Side-chain edits to a nanobody against a mycobacterial receiver domain

The target was the cyclic-phosphate processing Receiver domain-containing protein from Mycobacteriales, or possibly one domain of it.

Target sequence: MNLWVDNLRKPPDGWTWAKTSSGAIDALCFGMVERVSLDYNLGGDDTTRSVIRWMRENSVWPREIHVHCINPVRVELLTRFIDRYRK

Starting nanobody: QLQLQESGPGLVKPSETLSLTCTVSGGSVSDSNYRWGWIRQPPGKGLEWIGHINHSRSTRYNPSLENRVTISVDTSKNQFSLKLSSVTAADTAVYYCARARRGRSENPNEPDTYRGQGTLVTVSS

Predicted structure:
Amino acid sequence: MNLWVDNLRKPPDGWTWAKTSSGAIDALCFGMVERVSLDYNLGGDDTTRSVIRWMRENSVWPREIHVHCINPVRVELLTRFIDRYRK
Amino acid sequence: QLQLQESGPGLVKPSETLSLTCTVSGGSVSDSNYRWGWIRQPPGKGLEWIGHINHSRSTRYNPSLENRVTISVDTSKNQFSLKLSSVTAADTAVYYCARARRGRSENPNEPDTYRGQGTLVTVSS
């Protein structure tokens, strides 16, 4: 399963869409996500940092974790956060 | 031992409603520790999460499908169901019912998820 986590932009064809961190976790907990692509901001105080924290706390790691934020500062921030938590 | 068994028509005409039922044995759809969901795999493609329902009948749906999807539960029959309206050839897939644990299991050898064998549904004239 390929998971797209973004509150505004539509996923590529055949990807599962989650608009919130809780929605992303709902999809992840079925254990079938091979590839996830993350925006940073999900509206209000919601961000994908909580998704990454959940992955660590529950030992659930997709084979591939991608970042698709438009803002390059957010891309770098989130990528470093993923690298720190995954290893 | 937990069993999940999908049932329903294997062939559905375009524009009609796909309807599937999952019968649960060795567990309860009312158990607050679990979510009860539907997943599908179109031919030659990856798995797609459709949605789930919990013990309080709260539902979460894939936003790409949410306008066409209804998931419901019948506690008296220990079943949960999928309805997908206005189907097209793109909805042809193997459909699976599944159980996902809401938190980590106290038993480390117990899987966090469980999936049925799946049922092929073909959308064709």

All structures and binding effects here were computed, and experiments might show something different.

The first candidate put serine in place of the binder's Arg104, in CDR3, and weakened predicted affinity. The arginine had only grazed the target's Asn58, and the variant could not be placed reliably, so the contacts did not explain the loss. The starting design remained the running best.

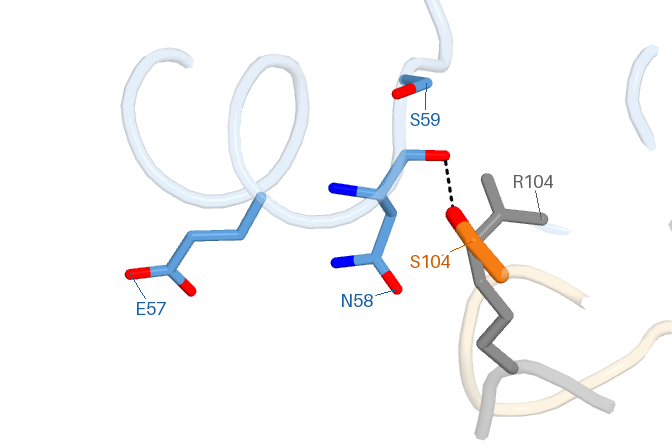
Serine in place of Arg104 near target Glu57, Asn58 and Ser59, with the old side chain gray, the new one orange and target residues blue. Here and below, any dashes link polar atoms that lie close in one sampled model; the text goes by what most predictions agree on, which may be fewer bonds.

Tyrosine in place of Ala100, in CDR3, severely compromised predicted affinity. The alanine had rested against Cys29 and Phe30 on a target helix. No dependable pose emerged with tyrosine, whose ring probably could not fit where a methyl group had sat.

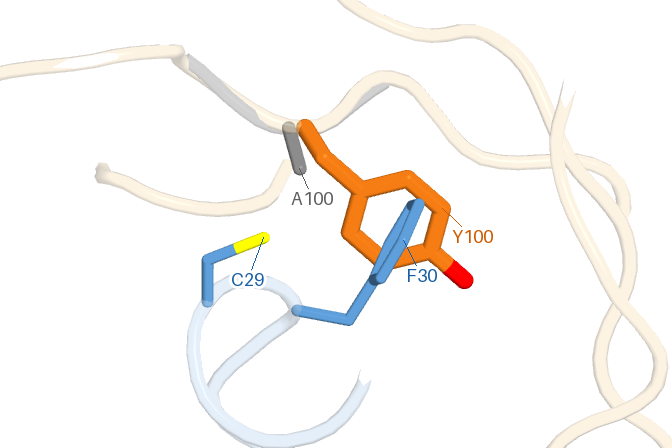
Tyrosine in place of Ala100, laid onto the earlier pose beside target Cys29 and Phe30.

With glycine in place of Ala100, modelled binding was about the same. Glycine only brushed the target's Cys29 and Phe30, while framework Ile39 gained contact with target Met32. Losing the methyl group seemed easier to tolerate than adding a ring. Alanine was retained.

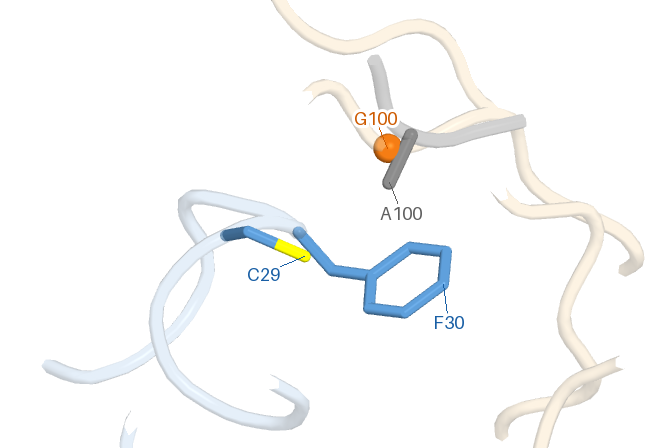
Glycine in place of Ala100, beside target Cys29 and Phe30.

Lysine in place of Arg60 in CDR2, with leucine in place of Arg101 in CDR3, lowered predicted affinity. Arg60 had made a hydrogen bond to target Ser22 and a salt bridge to target Asp26, whereas Arg101 scarcely reached target Cys29. Lysine kept the charge but offered different hydrogen-bonding geometry. The new pose was uncertain, and neither edit could be blamed alone.

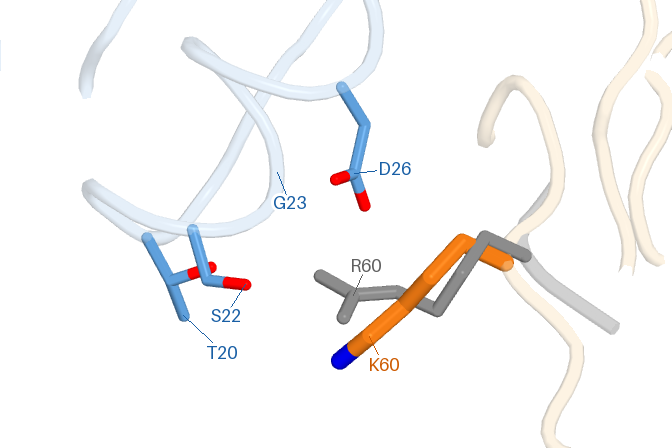
Lysine in place of Arg60, near target Ser22, Gly23 and Asp26.

Aspartate in place of Arg35, in CDR1, compromised computed affinity. The arginine had formed a salt bridge with target Asp26 and leaned on target Cys29. The variant had no clear binding geometry, but repulsion between the two carboxylates was a plausible cause.

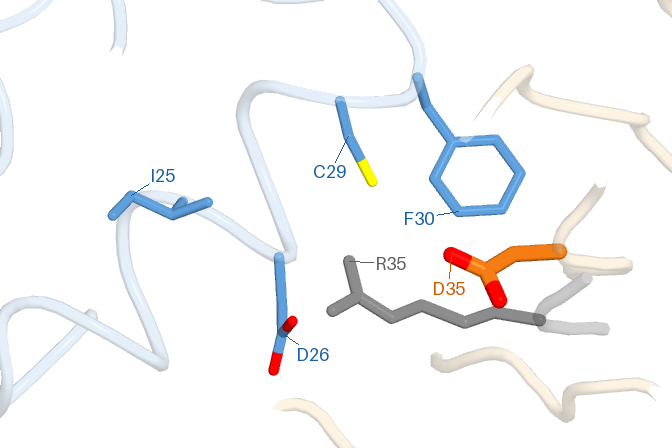
Aspartate in place of Arg35, near target Asp26, Cys29 and Phe30.

With threonine in place of Arg60 and leucine in place of Arg104, predicted binding was essentially unchanged. Threonine gave up the bonds to target Ser22 and Asp26, while leucine packed against target Asn58. The pose shifted, adding packing at the binder's Arg35 and Ile39 and removing some at its Trp49 and Pro63. Gains and losses may have cancelled, and neither edit was kept.

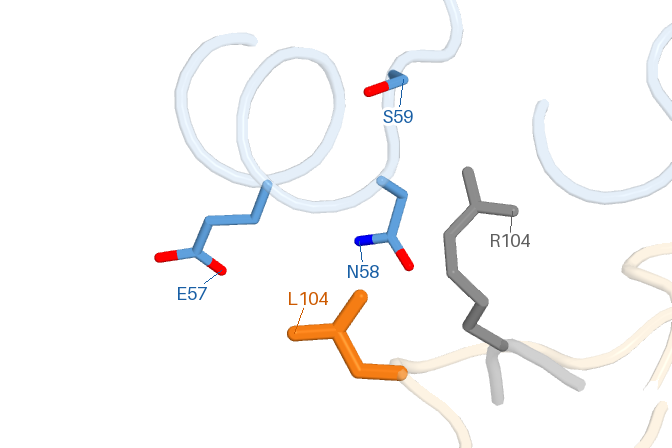
Leucine in place of Arg104, near target Glu57, Asn58 and Ser59.

Alanine in place of Arg35, with tryptophan in place of Ala100, greatly weakened predicted affinity. The pair removed a salt bridge to target Asp26 and put the largest side chain where alanine had met target Cys29 and Phe30. No reliable pose was found. Crowding would agree with the tyrosine result, although the two effects were not separated.

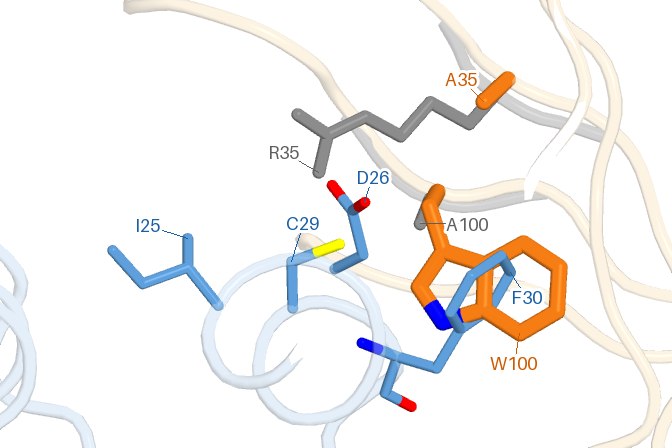
Tryptophan in place of Ala100 and alanine in place of Arg35, laid onto the earlier pose near target Asp26, Cys29 and Phe30.

Glutamate in place of His52 and histidine in place of Arg60, both in CDR2, reduced modelled affinity. His52 had lain against the target's Asp26 and Phe30, and Arg60 had paired with that same aspartate. The new contacts were unresolved, but adding an acid while removing a positive charge may have been unfavorable so near a carboxylate.

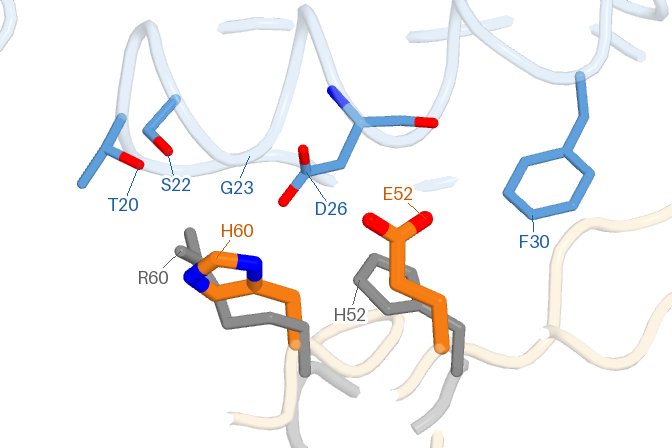
Histidine in place of Arg60 and glutamate in place of His52, near target Ser22, Asp26 and Phe30.

With leucine in place of Ala98 and methionine in place of Arg99, both in CDR3, predicted binding was weaker. Ala98 had packed against target Phe30, which Arg99 only skimmed. The candidate gave no trustworthy pose. Leucine may have been too bulky, though methionine could also have contributed.

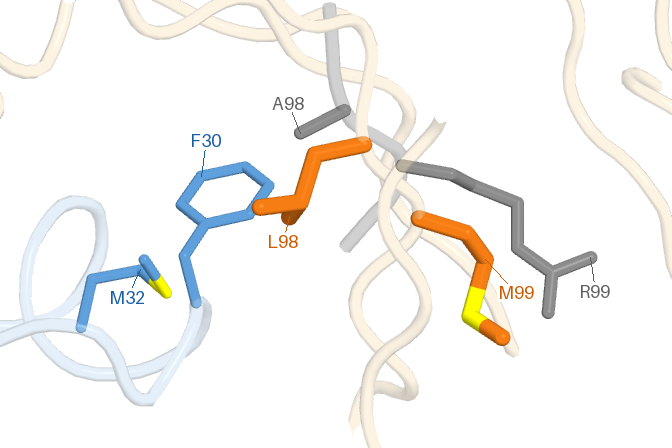
Leucine in place of Ala98 and methionine in place of Arg99, near target Phe30 and Met32.

Tyrosine in place of Ala98, on its own, sharply weakened predicted affinity. Its placement was uncertain, but the result suggested that the space alanine occupied beside target Phe30 was tight, as at position 100. The starting design was still the running best.

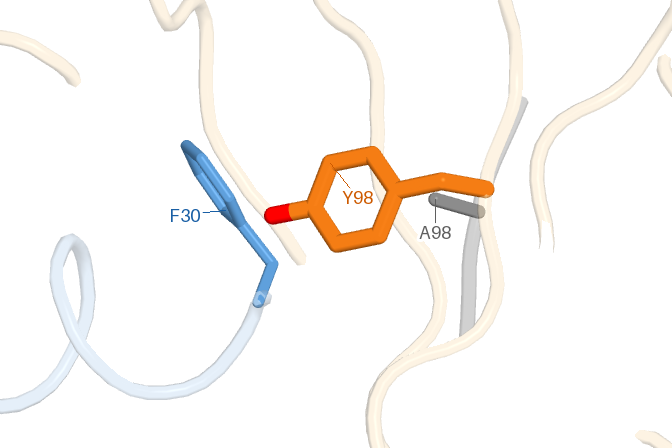
Tyrosine in place of Ala98, beside target Phe30.

Isoleucine in place of Arg102 and valine in place of Thr113, both in CDR3, boosted predicted affinity. Arg102 had lacked a lasting contact, whereas isoleucine packed against target Ile25 and Cys29 and made a backbone hydrogen bond with target Trp54. Valine kept threonine's contact with target Phe30 while exchanging a hydroxyl for a methyl group. The pose shifted, bringing the binder's Arg35 onto target Phe30 and its Trp49 onto target Met32, at the cost of some framework packing elsewhere. A better match between nonpolar surfaces was the likely reason, though neither edit was isolated. Both entered the running best.

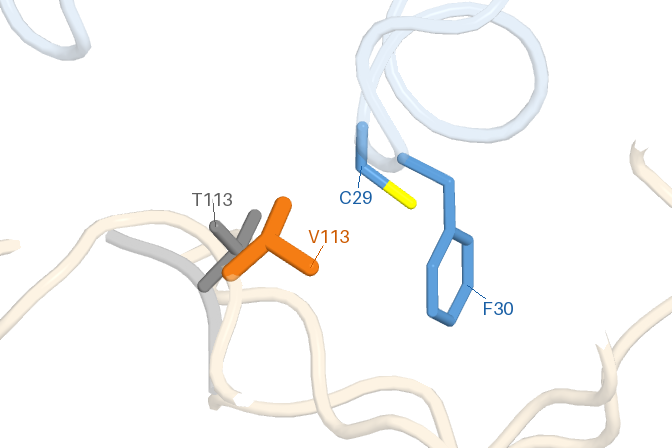
Valine in place of Thr113 near target Cys29 and Phe30, with the old binder laid onto the new pose.

With glutamine in place of Arg99, computed binding stayed about level. Both side chains made only glancing contact with target Phe30, so the charge here seemed to matter little. The edit was not carried forward.

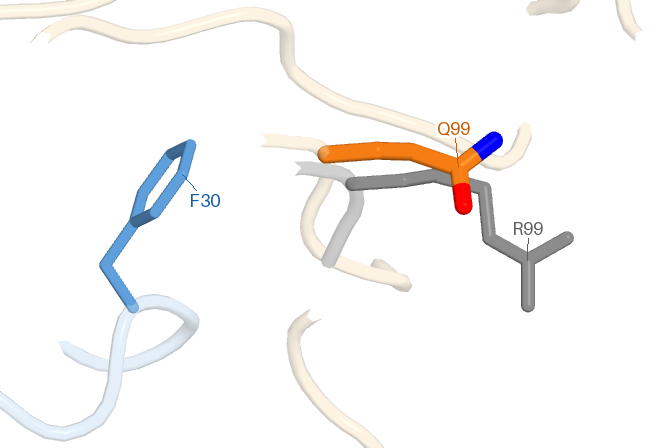
Glutamine in place of Arg99, near target Phe30.

Leucine in place of Arg60, with alanine in place of Asp112 in CDR3, improved predicted affinity. In the running best, Arg60 had formed a salt bridge with target Asp26, hydrogen-bonded to the backbone of target Gly23 and touched target Ala27. Leucine kept only the last of these and added packing against target Thr16. Asp112 had lightly touched target Asn58 and Ser59, whereas alanine made no persistent contact, and the binder's Arg101 lost a hydrogen bond to that asparagine. Nonpolar packing may have outweighed the lost polar bonds, but the credit could not be divided. This candidate became the running best.

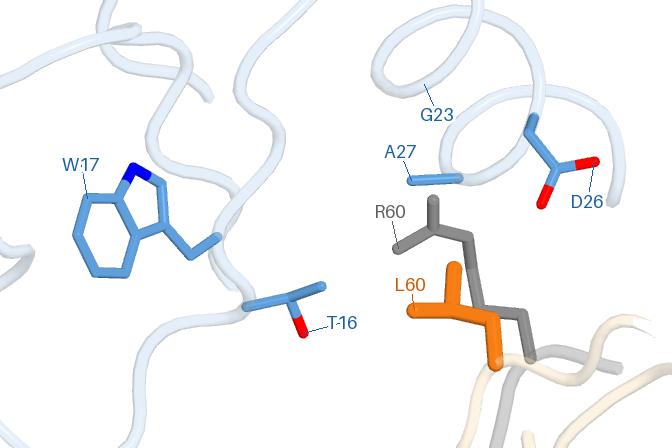
Leucine in place of Arg60, near target Thr16, Gly23, Asp26 and Ala27.

With valine in place of Arg35, predicted binding was much stronger. The salt bridge to target Asp26 disappeared, and valine packed against that residue as well as target Cys29 and Phe30. The binder's His52 lost its hydrogen bonds to the aspartate and gained contact with target Ala27. In the framework, Ile39 reached target Met32, and Trp49 exchanged target Phe30 for Thr16. A compact nonpolar side chain probably fitted the helix without the cost of burying a charge, a reading consistent with aspartate's poor showing here. Valine joined the running best.

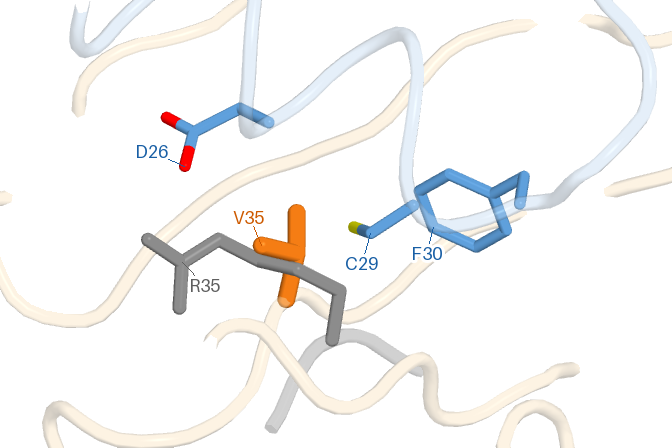
Valine in place of Arg35, beside target Asp26, Cys29 and Phe30.

Valine in place of Arg101, with tyrosine in place of Val113, greatly lowered modelled affinity. Position 101 still just grazed target Cys29 and Trp54, and tyrosine met target Phe30 as valine had. The contacts did not account for the drop, although excess bulk beside the phenylalanine was one possibility. Neither edit was kept.

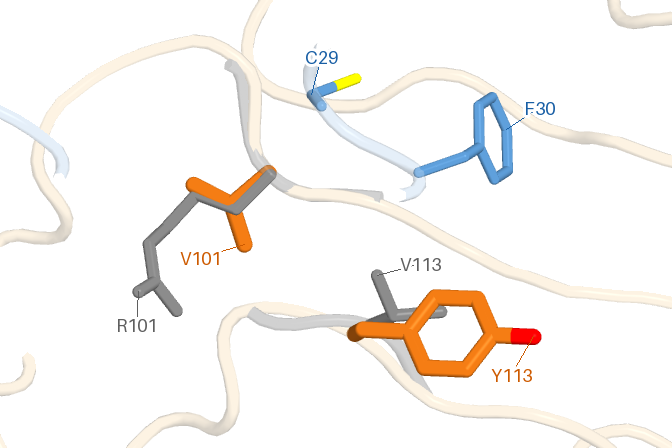
Tyrosine in place of Val113 and valine in place of Arg101, near target Cys29 and Phe30.

Lysine in place of Gly37 in CDR1, with serine in place of Arg101, badly compromised predicted affinity. Glycine had been just within reach of target Phe30. Lysine hydrogen-bonded to the backbone of target Cys29 in a different pose, and serine lost arginine's faint contacts with target Cys29 and Trp54. The long, charged lysine may have displaced the binder, though its effect was not isolated. The running best stood.

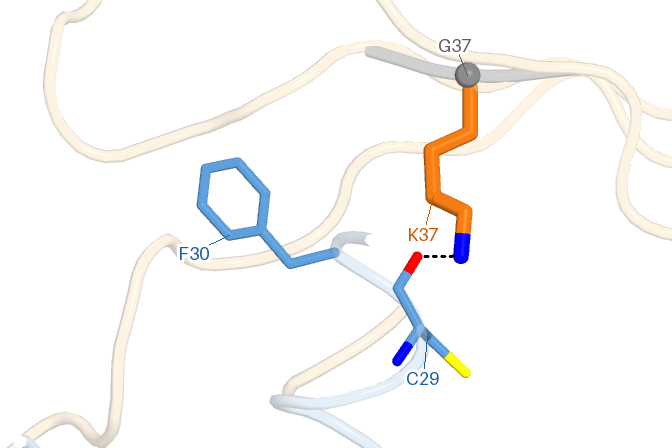
Lysine in place of Gly37 near target Cys29 and Phe30, with the old binder laid onto the new pose.

With valine in place of Ile102, expected binding was about the same. In the running best, isoleucine's only steady contact had been the backbone hydrogen bond with target Trp54. Valine kept it and packed against target Ile25 and Cys29, so either branched side chain seemed to serve. Isoleucine stayed.

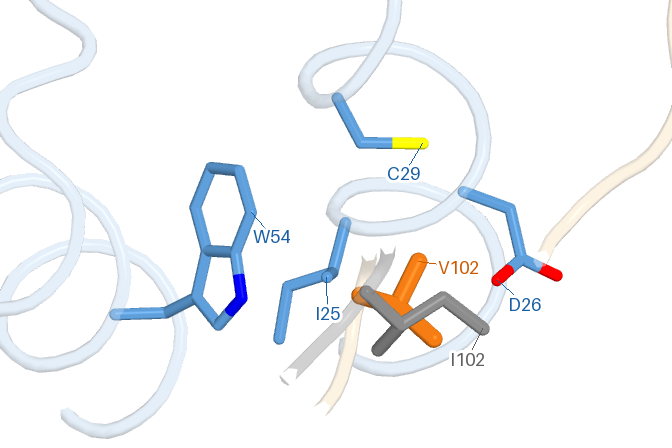
Valine in place of Ile102, near target Ile25, Cys29 and Trp54.

The best design overall carried valine in place of Arg35, leucine in place of Arg60, isoleucine in place of Arg102, alanine in place of Asp112 and valine in place of Thr113. It was predicted to bind far better than the start, and its interface was modelled with confidence.

Its sequence was: QLQLQESGPGLVKPSETLSLTCTVSGGSVSDSNYVWGWIRQPPGKGLEWIGHINHSRSTLYNPSLENRVTISVDTSKNQFSLKLSSVTAADTAVYYCARARIGRSENPNEPAVYRGQGTLVTVSS

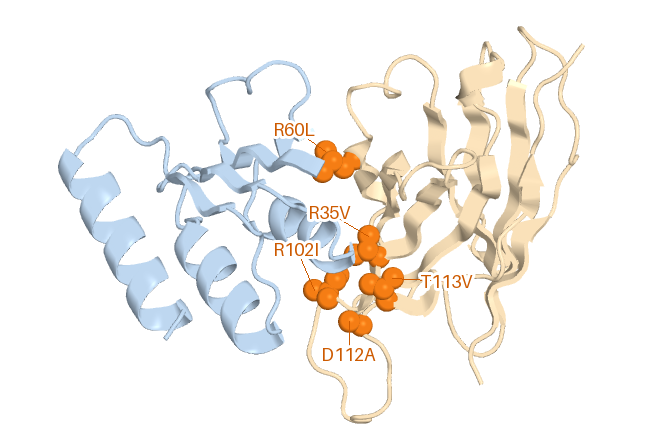
The whole final complex, with the target pale blue, the binder pale orange and side chains that differ from the start as orange spheres.

The predictions favored a close-fitting, largely nonpolar surface over the target helix bearing Asp26, Cys29 and Phe30. The binder's Val35, His52, Ala100 and Val113 formed this center, with valine at 35 the clearest single gain. Its Ile39, Trp49, Leu60 and Pro63 covered the neighboring target patch around Met1, Thr16 and Met32, though of these only position 60 was varied. At binder position 102, isoleucine or valine supported the backbone bond with target Trp54. Target Asp26 did not appear to need a salt bridge, and in the best design it took a hydrogen bond from the binder's Asn54.

The predictions also favored small side chains at binder positions 98 and 100, and disfavored aromatic rings there and an acid at 35. Less certainly, because the evidence came from paired edits, they argued against glutamate at 52, lysine at 37 and tyrosine at 113.